The target is holo-[acyl-carrier-protein] synthase from Actinomycetota: MSSIIGIGIDVVAIDRFQESLDRTPGLLLRVFTPQEAQLKLSSLAARFAAKEALAKALNAKAAFNWQEAEVVSEESGKPSFKFTGEMALRLANHNVHLTLSHDAGIASAMVIVEAN

The starting binder is an antibody Fv with heavy and light variable domains: VH: QVQLVESGGGVVRPGRSLRLSCAASGFTFSKYDMNWVRQAPGKGLEWVAYIFLTGQLIYYRDSVKGRFTISRDDSKNTLYLQMNSLRTEDTAVYYCARLYYKLLVLEGPILKEDVWGLGTTVTVSS VL: DIVMTQSPLSLSVTPGEPASISCRSSQSLVFFDGNNYLDWYLQKPGHSPQLLIYLASNRASGVPDRFSGSGSGTEYTLKISRVEAEDVGVYYCMQNVNPPYTFGQGTKLEIK

Predicted starting complex, target first:
């Protein structure tokens, strides 16, 4: 029997996200892995939403390690997290589910964290 | 305990060079962006240069671009400012500073505070 | 560059009375996380600057509660509810949303 321990949702306006990348030096380098940073704007916005949703699902009030929660595409095209470092340790006994969507200039993400 | 100590200031003629150093202690230097801020005699504060924690991003105020170079050596916990082609308007006290910043997900820091050195004086006069 | 404009540039205050300093930016300092990236510093005579207020309204460690910050967007205010002798110095606002990071001109506070 699994139990849900957290749920998070986040939405990001893609044009506002573009403005934030333009205004805030180092935002790209702080949030995204080198692999993620090569992606187009809509994909970056969705991944930002995913990491924000994960932080909400974990009720993370302290430092959240963005680089250790990489969003990857599975062979099916389904997005998922690849955890490293401290994030991998924190989530070792959990299943983390992710879905992404974007429409009408909005990128959105939903995350569910389950105990194993 | 957390401390920044600048050195390398002096009196030079216009067109000459100086290299400022800032020794950091009491904190993990490689985790922080660093800045140089200056203050001309009797004047206000003026930001000079910024370097990202990895060294990958560097910004300068327009009046020093092309003449000043900020750099860091994390193995020595040291921030540098190479100042070339110095002008009389560069005369100031130069502060090394770890300024406050917030990452997007972080709430406010529990012990978030800035750290400033005491400054090193650069005088450019003929 | 974001231009930061303080007023007044100088303030003479009777001890125990309130003081108010305003700061205006040429662009919004609101980031999409909802925070206002505006800090206040005090430089006491003969000292390095020290942080008073971060993110427009949060007091830095060790700052007395008579100091408060408010505002959003392009307009910000630092208030001292009851000025004390140790509050003398020059107050600066600074934006740290975009490099080049920029300070206001400074407001000199004196006791009278």
């Amino acid at each position: 029997m699994s139990s849900i321990i957290g749920i998070g949702i986040d939405v990001v306006a893609i044009d506002r996200f573009q403005e934030s990348l333009d205004r805030t030096p180092g935002l790209l380098l702080r949030v995204f892995t080198p692999q993620e940073a090569q992606l187009k704007l809509s994909s970056l916005a969705a991944r930002f939403a995913a990491k924000e949703a994960l932080a909400k699902a974990l009720n993370a009030k302290a430092a959240f390690n963005w680089q250790e929660a990489e969003v990857v595409s599975e062979e099916s095209g389904k997005p998922s997290f690849k955890f490293t470092g401290e994030m991998a340790l924190r989530l070792a006994n959990h299943n983390v589910h992710l879905t992404l969507s974007h429409d009408a200039g909005i990128a959105s993400a939903m995350v569910i964290v389950e105990a194993n | 305990q957390v401390q920044l100590v600048e050195s390398g200031g002096g009196v030079v003629r216009p067109g000459r060079s100086l290299r400022l150093s800032c020794a950091a202690s009491g904190f993990t230097f490689s985790k922080y962006d660093m800045n140089w801020v200056r203050q001309a005699p009797g004047k206000g504060l003026e930001w000079v240069a910024y370097i990202f924690l990895t060294g990958q991003l560097i910004y300068y105020r327009d009046s020093v671009k092309g003449r000043f170079t900020i750099s860091r050596d994390d193995s020595k916990n040291t921030l540098y400012l190479q100042m070339n082609s110095l002008r009389t308007e560069d005369t100031a006290v130069y502060y090394c500073a770890r300024l406050y910043y917030k990452l997007l997900v972080l709430e406010g820091p529990i012990l978030k505070e800035d750290v400033w050195g005491l400054g090193t004086t650069v005088t450019v006069s003929s | 560059d974001i231009v930061m404009t303080q007023s007044p540039l100088s303030l003479s205050v009777t001890p125990g009375e309130p003081a108010s300093i305003s700061c205006r930016s040429s662009q919004s300092l609101v980031f999409f996380d909802g925070n206002n990236y505006l800090d206040w510093y005090l430089q006491k005579p003969g000292h390095s600057p020290q942080l008073l207020i971060y993110l427009a309204s949060n007091r830095a460690s060790g700052v007395p509660d008579r100091f408060s910050g408010s505002g959003s967007g392009t307009e910000y205010t630092l208030k001292i509810s009851r000025v004390e002798a140790e509050d003398v110095g020059v107050y600066y606002c600074m934006q740290n949303v975009n490099p080049p990071y920029t300070f206001g001109q400074g407001t000199k506070l004196e006791i009278k």

The site is largely helical. It includes the target's Ser20, Arg23, Leu29 and Arg30, a loop carrying Thr24 and Pro25, and the nonpolar side chains of Leu27 and Phe48. Antibody residues are marked heavy or light and numbered sequentially along each chain. All structures and binding effects here are computed predictions, with no experimental measurement behind them. Each mutant is compared with the parent sequence, meaning the best design up to that point.

What happens when heavy phenylalanine 52 to tyrosine, heavy leucine 57 to methionine, heavy glutamate 107 to leucine and light serine 28 to methionine are combined? On the target, heavy Phe52 touches Leu29 and Arg30, heavy Leu57 touches Pro25 and Leu29, heavy Glu107 meets Lys61, and the light Ser28 backbone hydrogen-bonds to Arg23. The mutant is predicted to bind more weakly. It has no reliable pose, and no single substitution can be blamed.

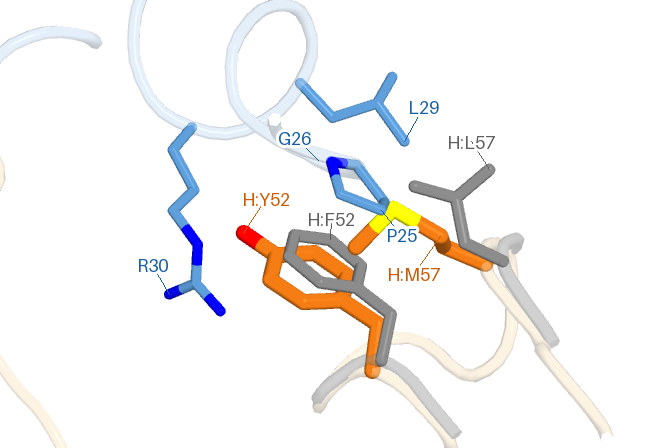
Heavy phenylalanine 52 to tyrosine and leucine 57 to methionine are overlaid on the parent pose near target Pro25, Leu29 and Arg30, with old side chains gray, new ones orange and target residues blue. Each close-up shows one of several predicted models, with close polar atoms joined by dashes; the description keeps to bonds found in a majority of the models.

How does heavy tyrosine 101 to phenylalanine fare, where the ring rests against target Arg30? Binding is predicted to be weaker, and the bound arrangement is uncertain. Only a hydroxyl is removed, so that group may matter in this setting.

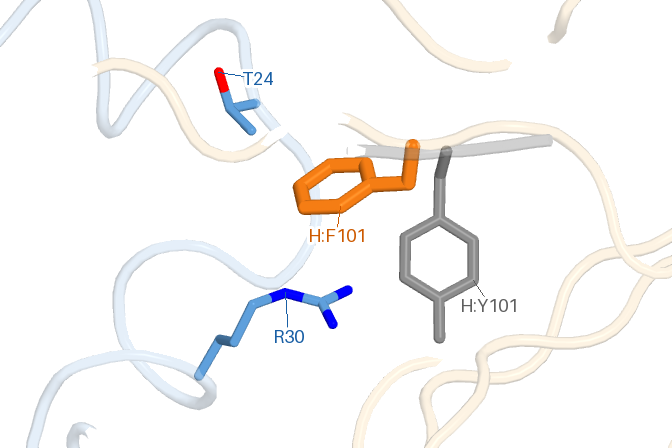
Heavy tyrosine 101 to phenylalanine is shown beside target Thr24 and Arg30.

What about heavy tyrosine 59 to phenylalanine, heavy leucine 103 to valine, light valine 30 to leucine and light phenylalanine 32 to serine? Heavy Tyr59 touches target Pro25, heavy Leu103 touches target Arg30, the light Val30 backbone bonds to target Arg23, and light Phe32 covers target Phe17, Ser20 and Phe48. This combination is predicted to bind more weakly and cannot be placed with confidence. Losing the light-chain ring could cost nonpolar packing, though its effect is not isolated.

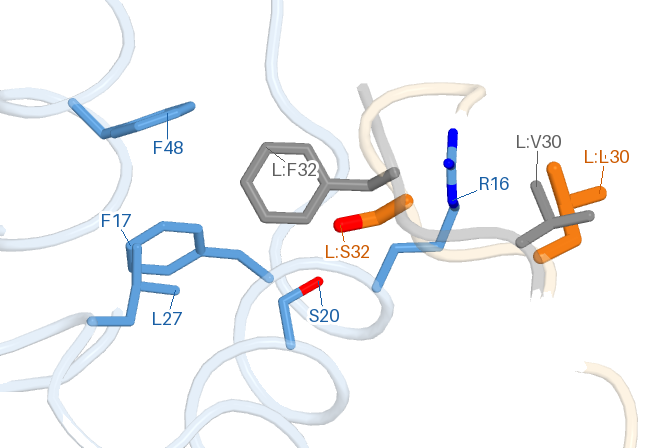
Light phenylalanine 32 to serine and valine 30 to leucine are overlaid on the parent pose near target Phe17, Ser20 and Phe48.

Light Pro99 lies against target Pro25, so what does light proline 99 to asparagine do? The prediction is weaker binding, with no dependable structure. A flexible, polar residue may be a poor partner for the target's nonpolar proline ring.

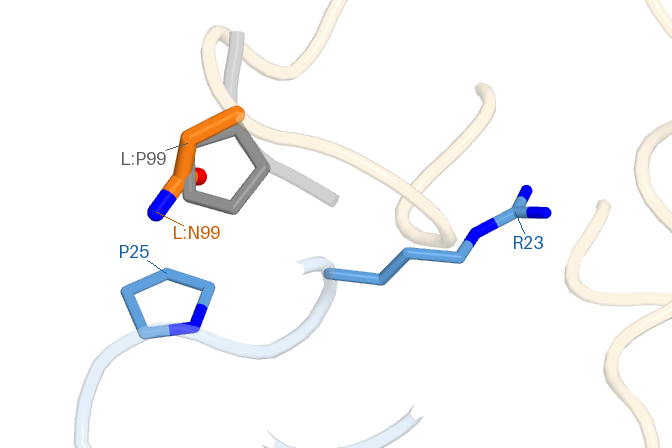
Light proline 99 to asparagine appears with target Arg23 and Pro25.

What follows from light serine 28 to tryptophan, at a residue whose backbone hydrogen-bonds to target Arg23? This mutant is predicted to bind more weakly. Its contacts are unresolved, but the bulkier side chain might make that backbone bond harder to form.

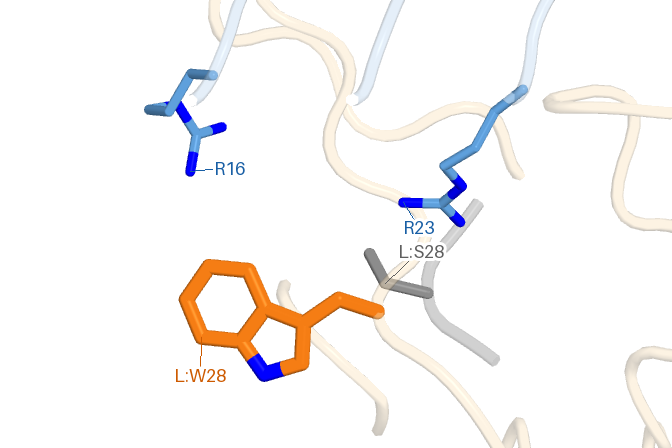
Light serine 28 to tryptophan is drawn near target Arg16 and Arg23.

How do heavy phenylalanine 52 to histidine, heavy leucine 103 to glutamine, heavy valine 105 to tyrosine and light asparagine 98 to glutamine act together? Heavy Phe52 touches target Leu29 and Arg30, heavy Leu103 meets the same arginine, heavy Val105 has no steady partner, and light Asn98 touches target Arg23. Weaker binding is predicted, and no trustworthy pose emerges. Making two nonpolar contacts more polar is one possible cause.

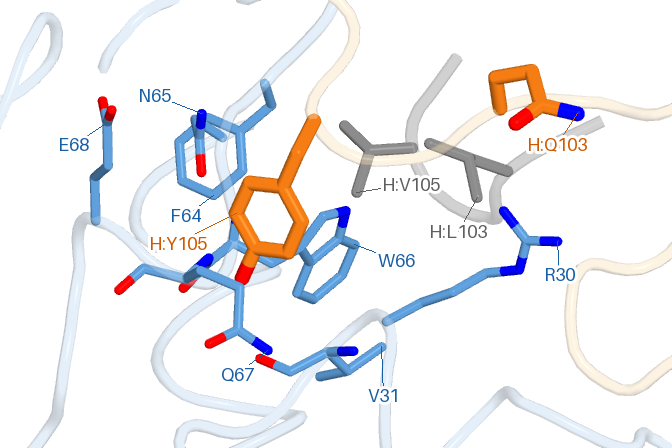
Heavy valine 105 to tyrosine and leucine 103 to glutamine are overlaid on the parent pose near target Arg30, Phe64 and Trp66.

What does light phenylalanine 32 to isoleucine do at the patch formed by target Phe17, Ser20 and Phe48? The mutant is predicted to bind more weakly, so the starting design remains the parent sequence. Its placement is uncertain, but because isoleucine is also nonpolar, the patch may need the breadth of an aromatic ring.

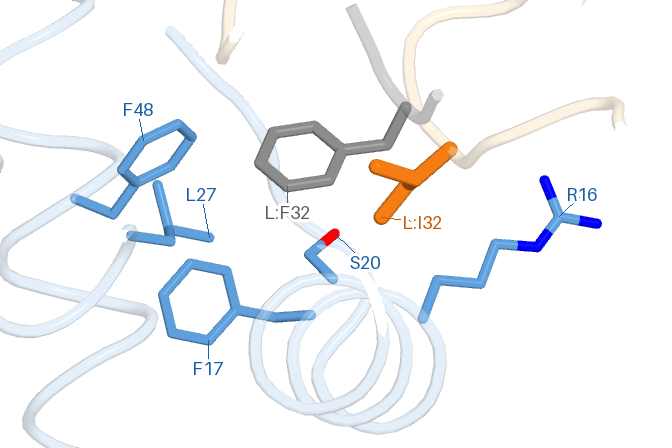
Light phenylalanine 32 to isoleucine is shown among target Phe17, Ser20, Leu27 and Phe48.

What comes of heavy valine 105 to proline, light aspartate 33 to tyrosine, light asparagine 98 to glutamine and light proline 99 to leucine? The first two positions lack steady contacts, while light Asn98 touches target Arg23 and light Pro99 touches target Pro25. This mutant is predicted to bind more tightly and becomes the parent sequence.

Light Tyr33 now packs against and hydrogen-bonds to target Glu52, light Gln98 hydrogen-bonds to target Arg23, and light Leu99 keeps the contact with target Pro25. Heavy Pro105 has no steady partner. The longer side chains plausibly reach polar groups that the shorter ones miss, although the credit belongs to the whole set.

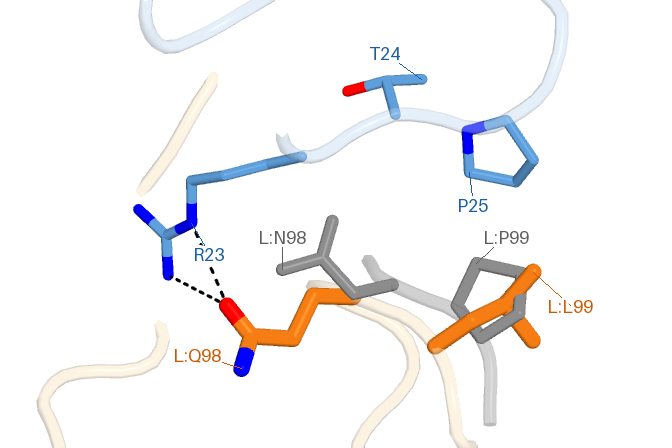
Light asparagine 98 to glutamine and proline 99 to leucine appear beside target Arg23, Thr24 and Pro25.

In this parent sequence, where heavy Tyr101 only grazes target Thr24, what does heavy tyrosine 101 to phenylalanine do? Predicted binding is about the same, and the substitution is not kept. The new ring lies against target Arg30, and the hydroxyl seems to matter little here.

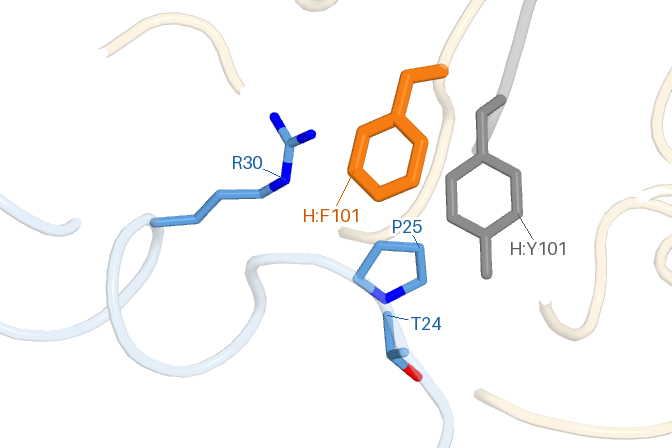
Heavy tyrosine 101 to phenylalanine is drawn with target Thr24, Pro25 and Arg30.

What is the effect of light phenylalanine 31 to tyrosine, whose original ring touches target Ser20 and Arg23? Tighter binding is predicted, and the substitution is carried forward. Light Tyr31 hydrogen-bonds to the target's Ser20 backbone and to Thr24 while packing against Arg23 and Thr24. Light Val97 also meets target Arg23. The added hydroxyl probably anchors a ring already close to polar partners.

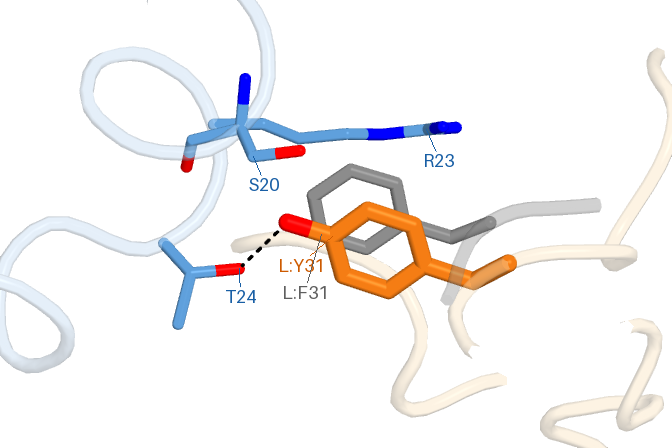
Light phenylalanine 31 to tyrosine is shown with target Ser20, Arg23 and Thr24.

With light Tyr31 in place and heavy Tyr101 just brushing target Arg30, how does heavy tyrosine 101 to phenylalanine fare? The mutant is predicted to bind about as tightly, so the parent sequence stands. The ring skims target Thr24 and Arg30, perhaps too lightly to matter, and heavy Leu106 gains a contact with target Glu52.

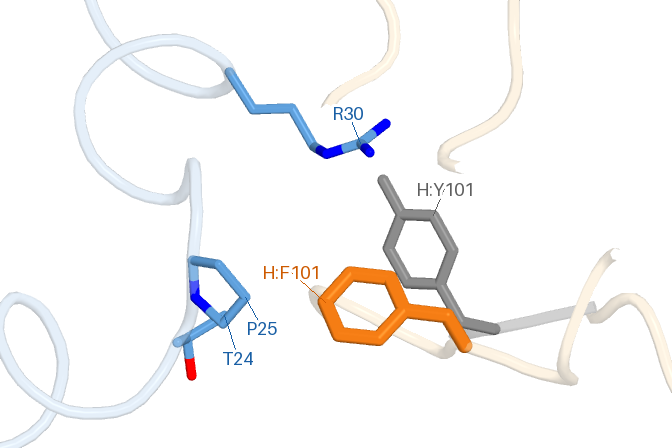
Heavy tyrosine 101 to phenylalanine appears near target Thr24, Pro25 and Arg30.

What does heavy glutamate 113 to phenylalanine do, at a CDR-H3 position with no steady target contact? This mutant is predicted to bind far more tightly and becomes the parent sequence.

Heavy Phe113 has no steady target contact either, but contacts change elsewhere in its loop. Heavy Leu103 leaves target Arg30 for target Trp66, adding packing and a backbone hydrogen bond. Heavy Pro105 reaches target Ala55, while heavy Leu104 loses its packing against target Phe48 and Trp66. Replacing a charge with an aromatic ring may therefore act indirectly, by favoring a different loop shape.

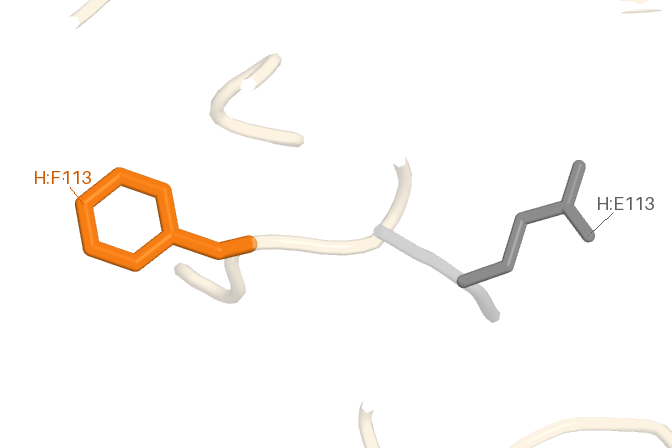
Heavy glutamate 113 to phenylalanine is shown with the earlier binder overlaid on the new pose and no target residue close enough to draw.

Now that heavy Tyr101 touches target Thr24 and Arg30 and hydrogen-bonds to the target's Pro25 backbone, what about heavy tyrosine 101 to aspartate? Predicted binding is essentially unchanged, and tyrosine stays. The aspartate engages target Arg30 through a salt bridge, a backbone hydrogen bond and packing, which may roughly repay the lost ring contacts.

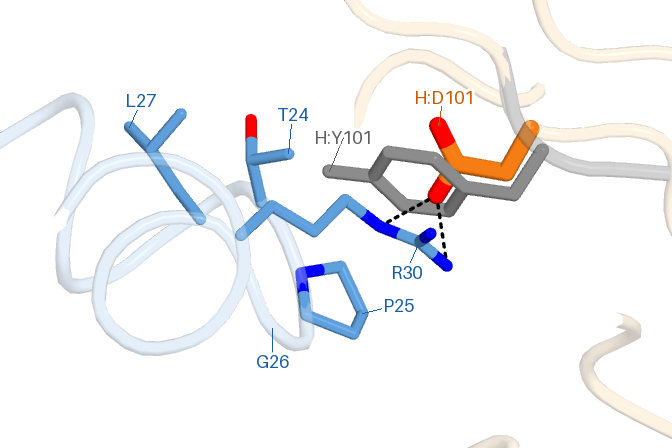
Heavy tyrosine 101 to aspartate is drawn beside target Thr24, Pro25 and Arg30.

Heavy Leu106 touches target Glu52, Ala55 and Lys56 and bonds to that glutamate through its backbone, so what follows from heavy leucine 106 to glycine? The mutant is predicted to bind about equally well and is not kept. The side-chain packing disappears, but the backbone bond survives. New hydrogen bonds, from the heavy Pro105 backbone to target Lys61 and from light Tyr31 to the target's Glu19 backbone, may compensate.

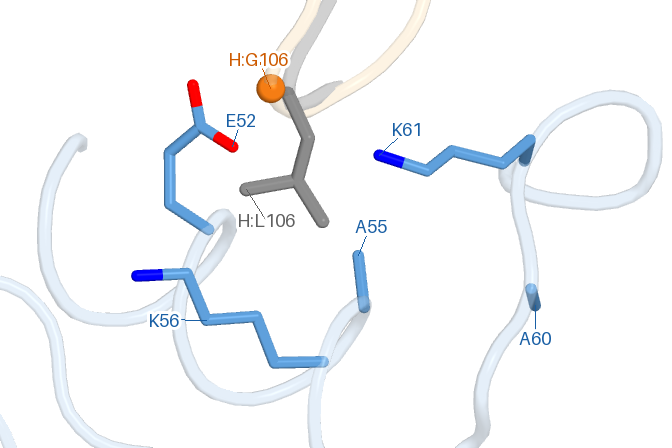
Heavy leucine 106 to glycine appears with target Glu52, Ala55, Lys56 and Lys61.

How does heavy leucine 104 to serine affect a position in glancing contact with target Trp66? Little changes in predicted binding, and leucine is retained. The serine only grazes target Lys61 and Trp66, while light Tyr31 trades its hydrogen bond with target Thr24 for one with target Ser20. Heavy position 104 appears peripheral in this pose.

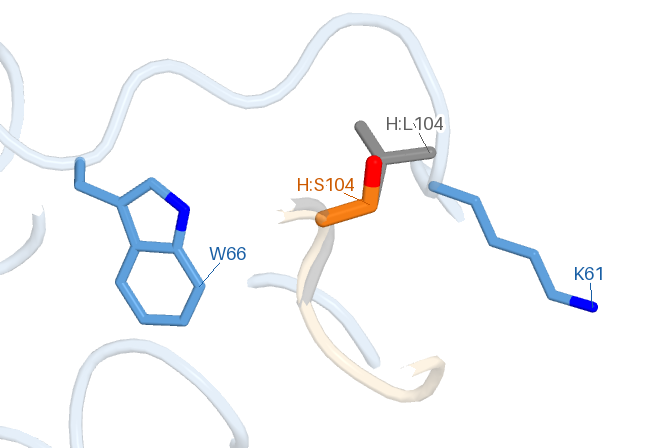
Heavy leucine 104 to serine is shown near target Lys61 and Trp66.

What does heavy tyrosine 101 to phenylalanine do when the tyrosine touches target Thr24 and Arg30 and bonds to the target's Pro25 backbone? Here the mutant is predicted to bind more tightly, and it is adopted. The ring keeps both packing contacts and loses the hydrogen bond, so the contacts alone do not explain the gain. Perhaps the cost of shielding the hydroxyl from water depends on loop shape, which would fit the weaker or unchanged predictions in earlier parent sequences.

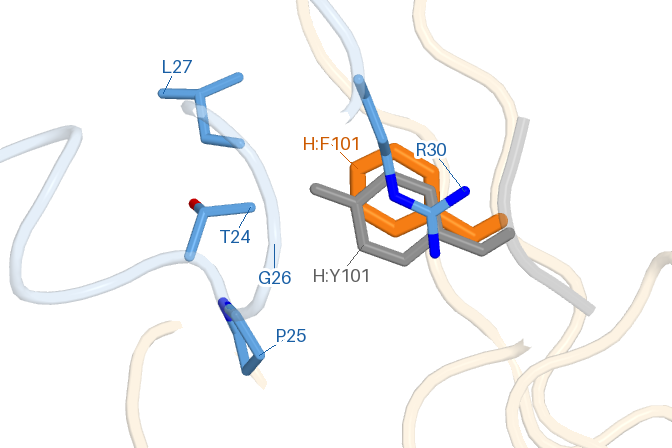
Heavy tyrosine 101 to phenylalanine is drawn among target Thr24, Pro25, Leu27 and Arg30.

That mutant is the best design overall, predicted to bind far more tightly than the start and modelled with a confident interface. It carries heavy Phe101, Pro105 and Phe113 together with light Tyr31, Tyr33, Gln98 and Leu99.

Its sequence is: VH: QVQLVESGGGVVRPGRSLRLSCAASGFTFSKYDMNWVRQAPGKGLEWVAYIFLTGQLIYYRDSVKGRFTISRDDSKNTLYLQMNSLRTEDTAVYYCARLYFKLLPLEGPILKFDVWGLGTTVTVSS VL: DIVMTQSPLSLSVTPGEPASISCRSSQSLVYFYGNNYLDWYLQKPGHSPQLLIYLASNRASGVPDRFSGSGSGTEYTLKISRVEAEDVGVYYCMQNVQLPYTFGQGTKLEIK

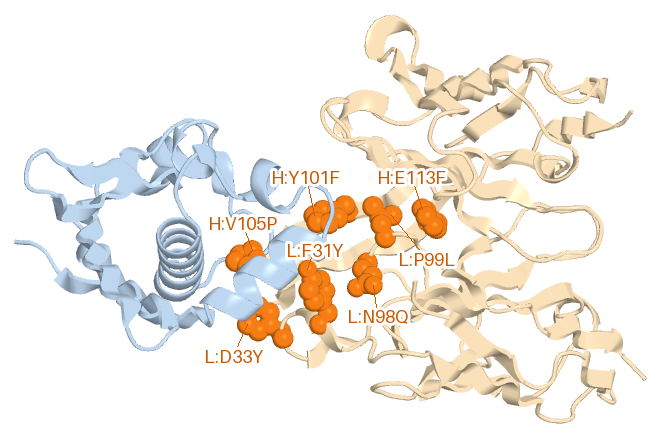
The whole final complex shows the target in pale blue and the binder in pale orange, with side chains that differ from the start as orange spheres.

On the light chain, the predictions favor a broad aromatic ring at position 32 against target Leu27 and Phe48, and a hydrogen-bonding tyrosine at 31 beside target Ser20 and Thr24. They also favor, on evidence from a combined mutant, light Tyr33 for target Glu52, light Gln98 for target Arg23 and nonpolar light Leu99 for target Pro25.

On the heavy chain, the favored design surrounds target Arg30 with acidic heavy Asp33 and the rings of heavy Phe52 and Phe101, and sets nonpolar heavy Leu57 against target Leu29. Heavy Leu103 and Pro105 cover target Trp66, the heavy Leu106 backbone bonds to target Glu52, and heavy Glu107 pairs with target Lys61. Heavy Phe113 seems to support this loop indirectly, while heavy positions 104 and 106 each tolerate a small residue.

The predictions argue against removing the ring at light 32, placing asparagine at light 99 or adding bulk at light 28. They also favor judging heavy position 101 in context, since the same substitution there changes in value with the residues around it.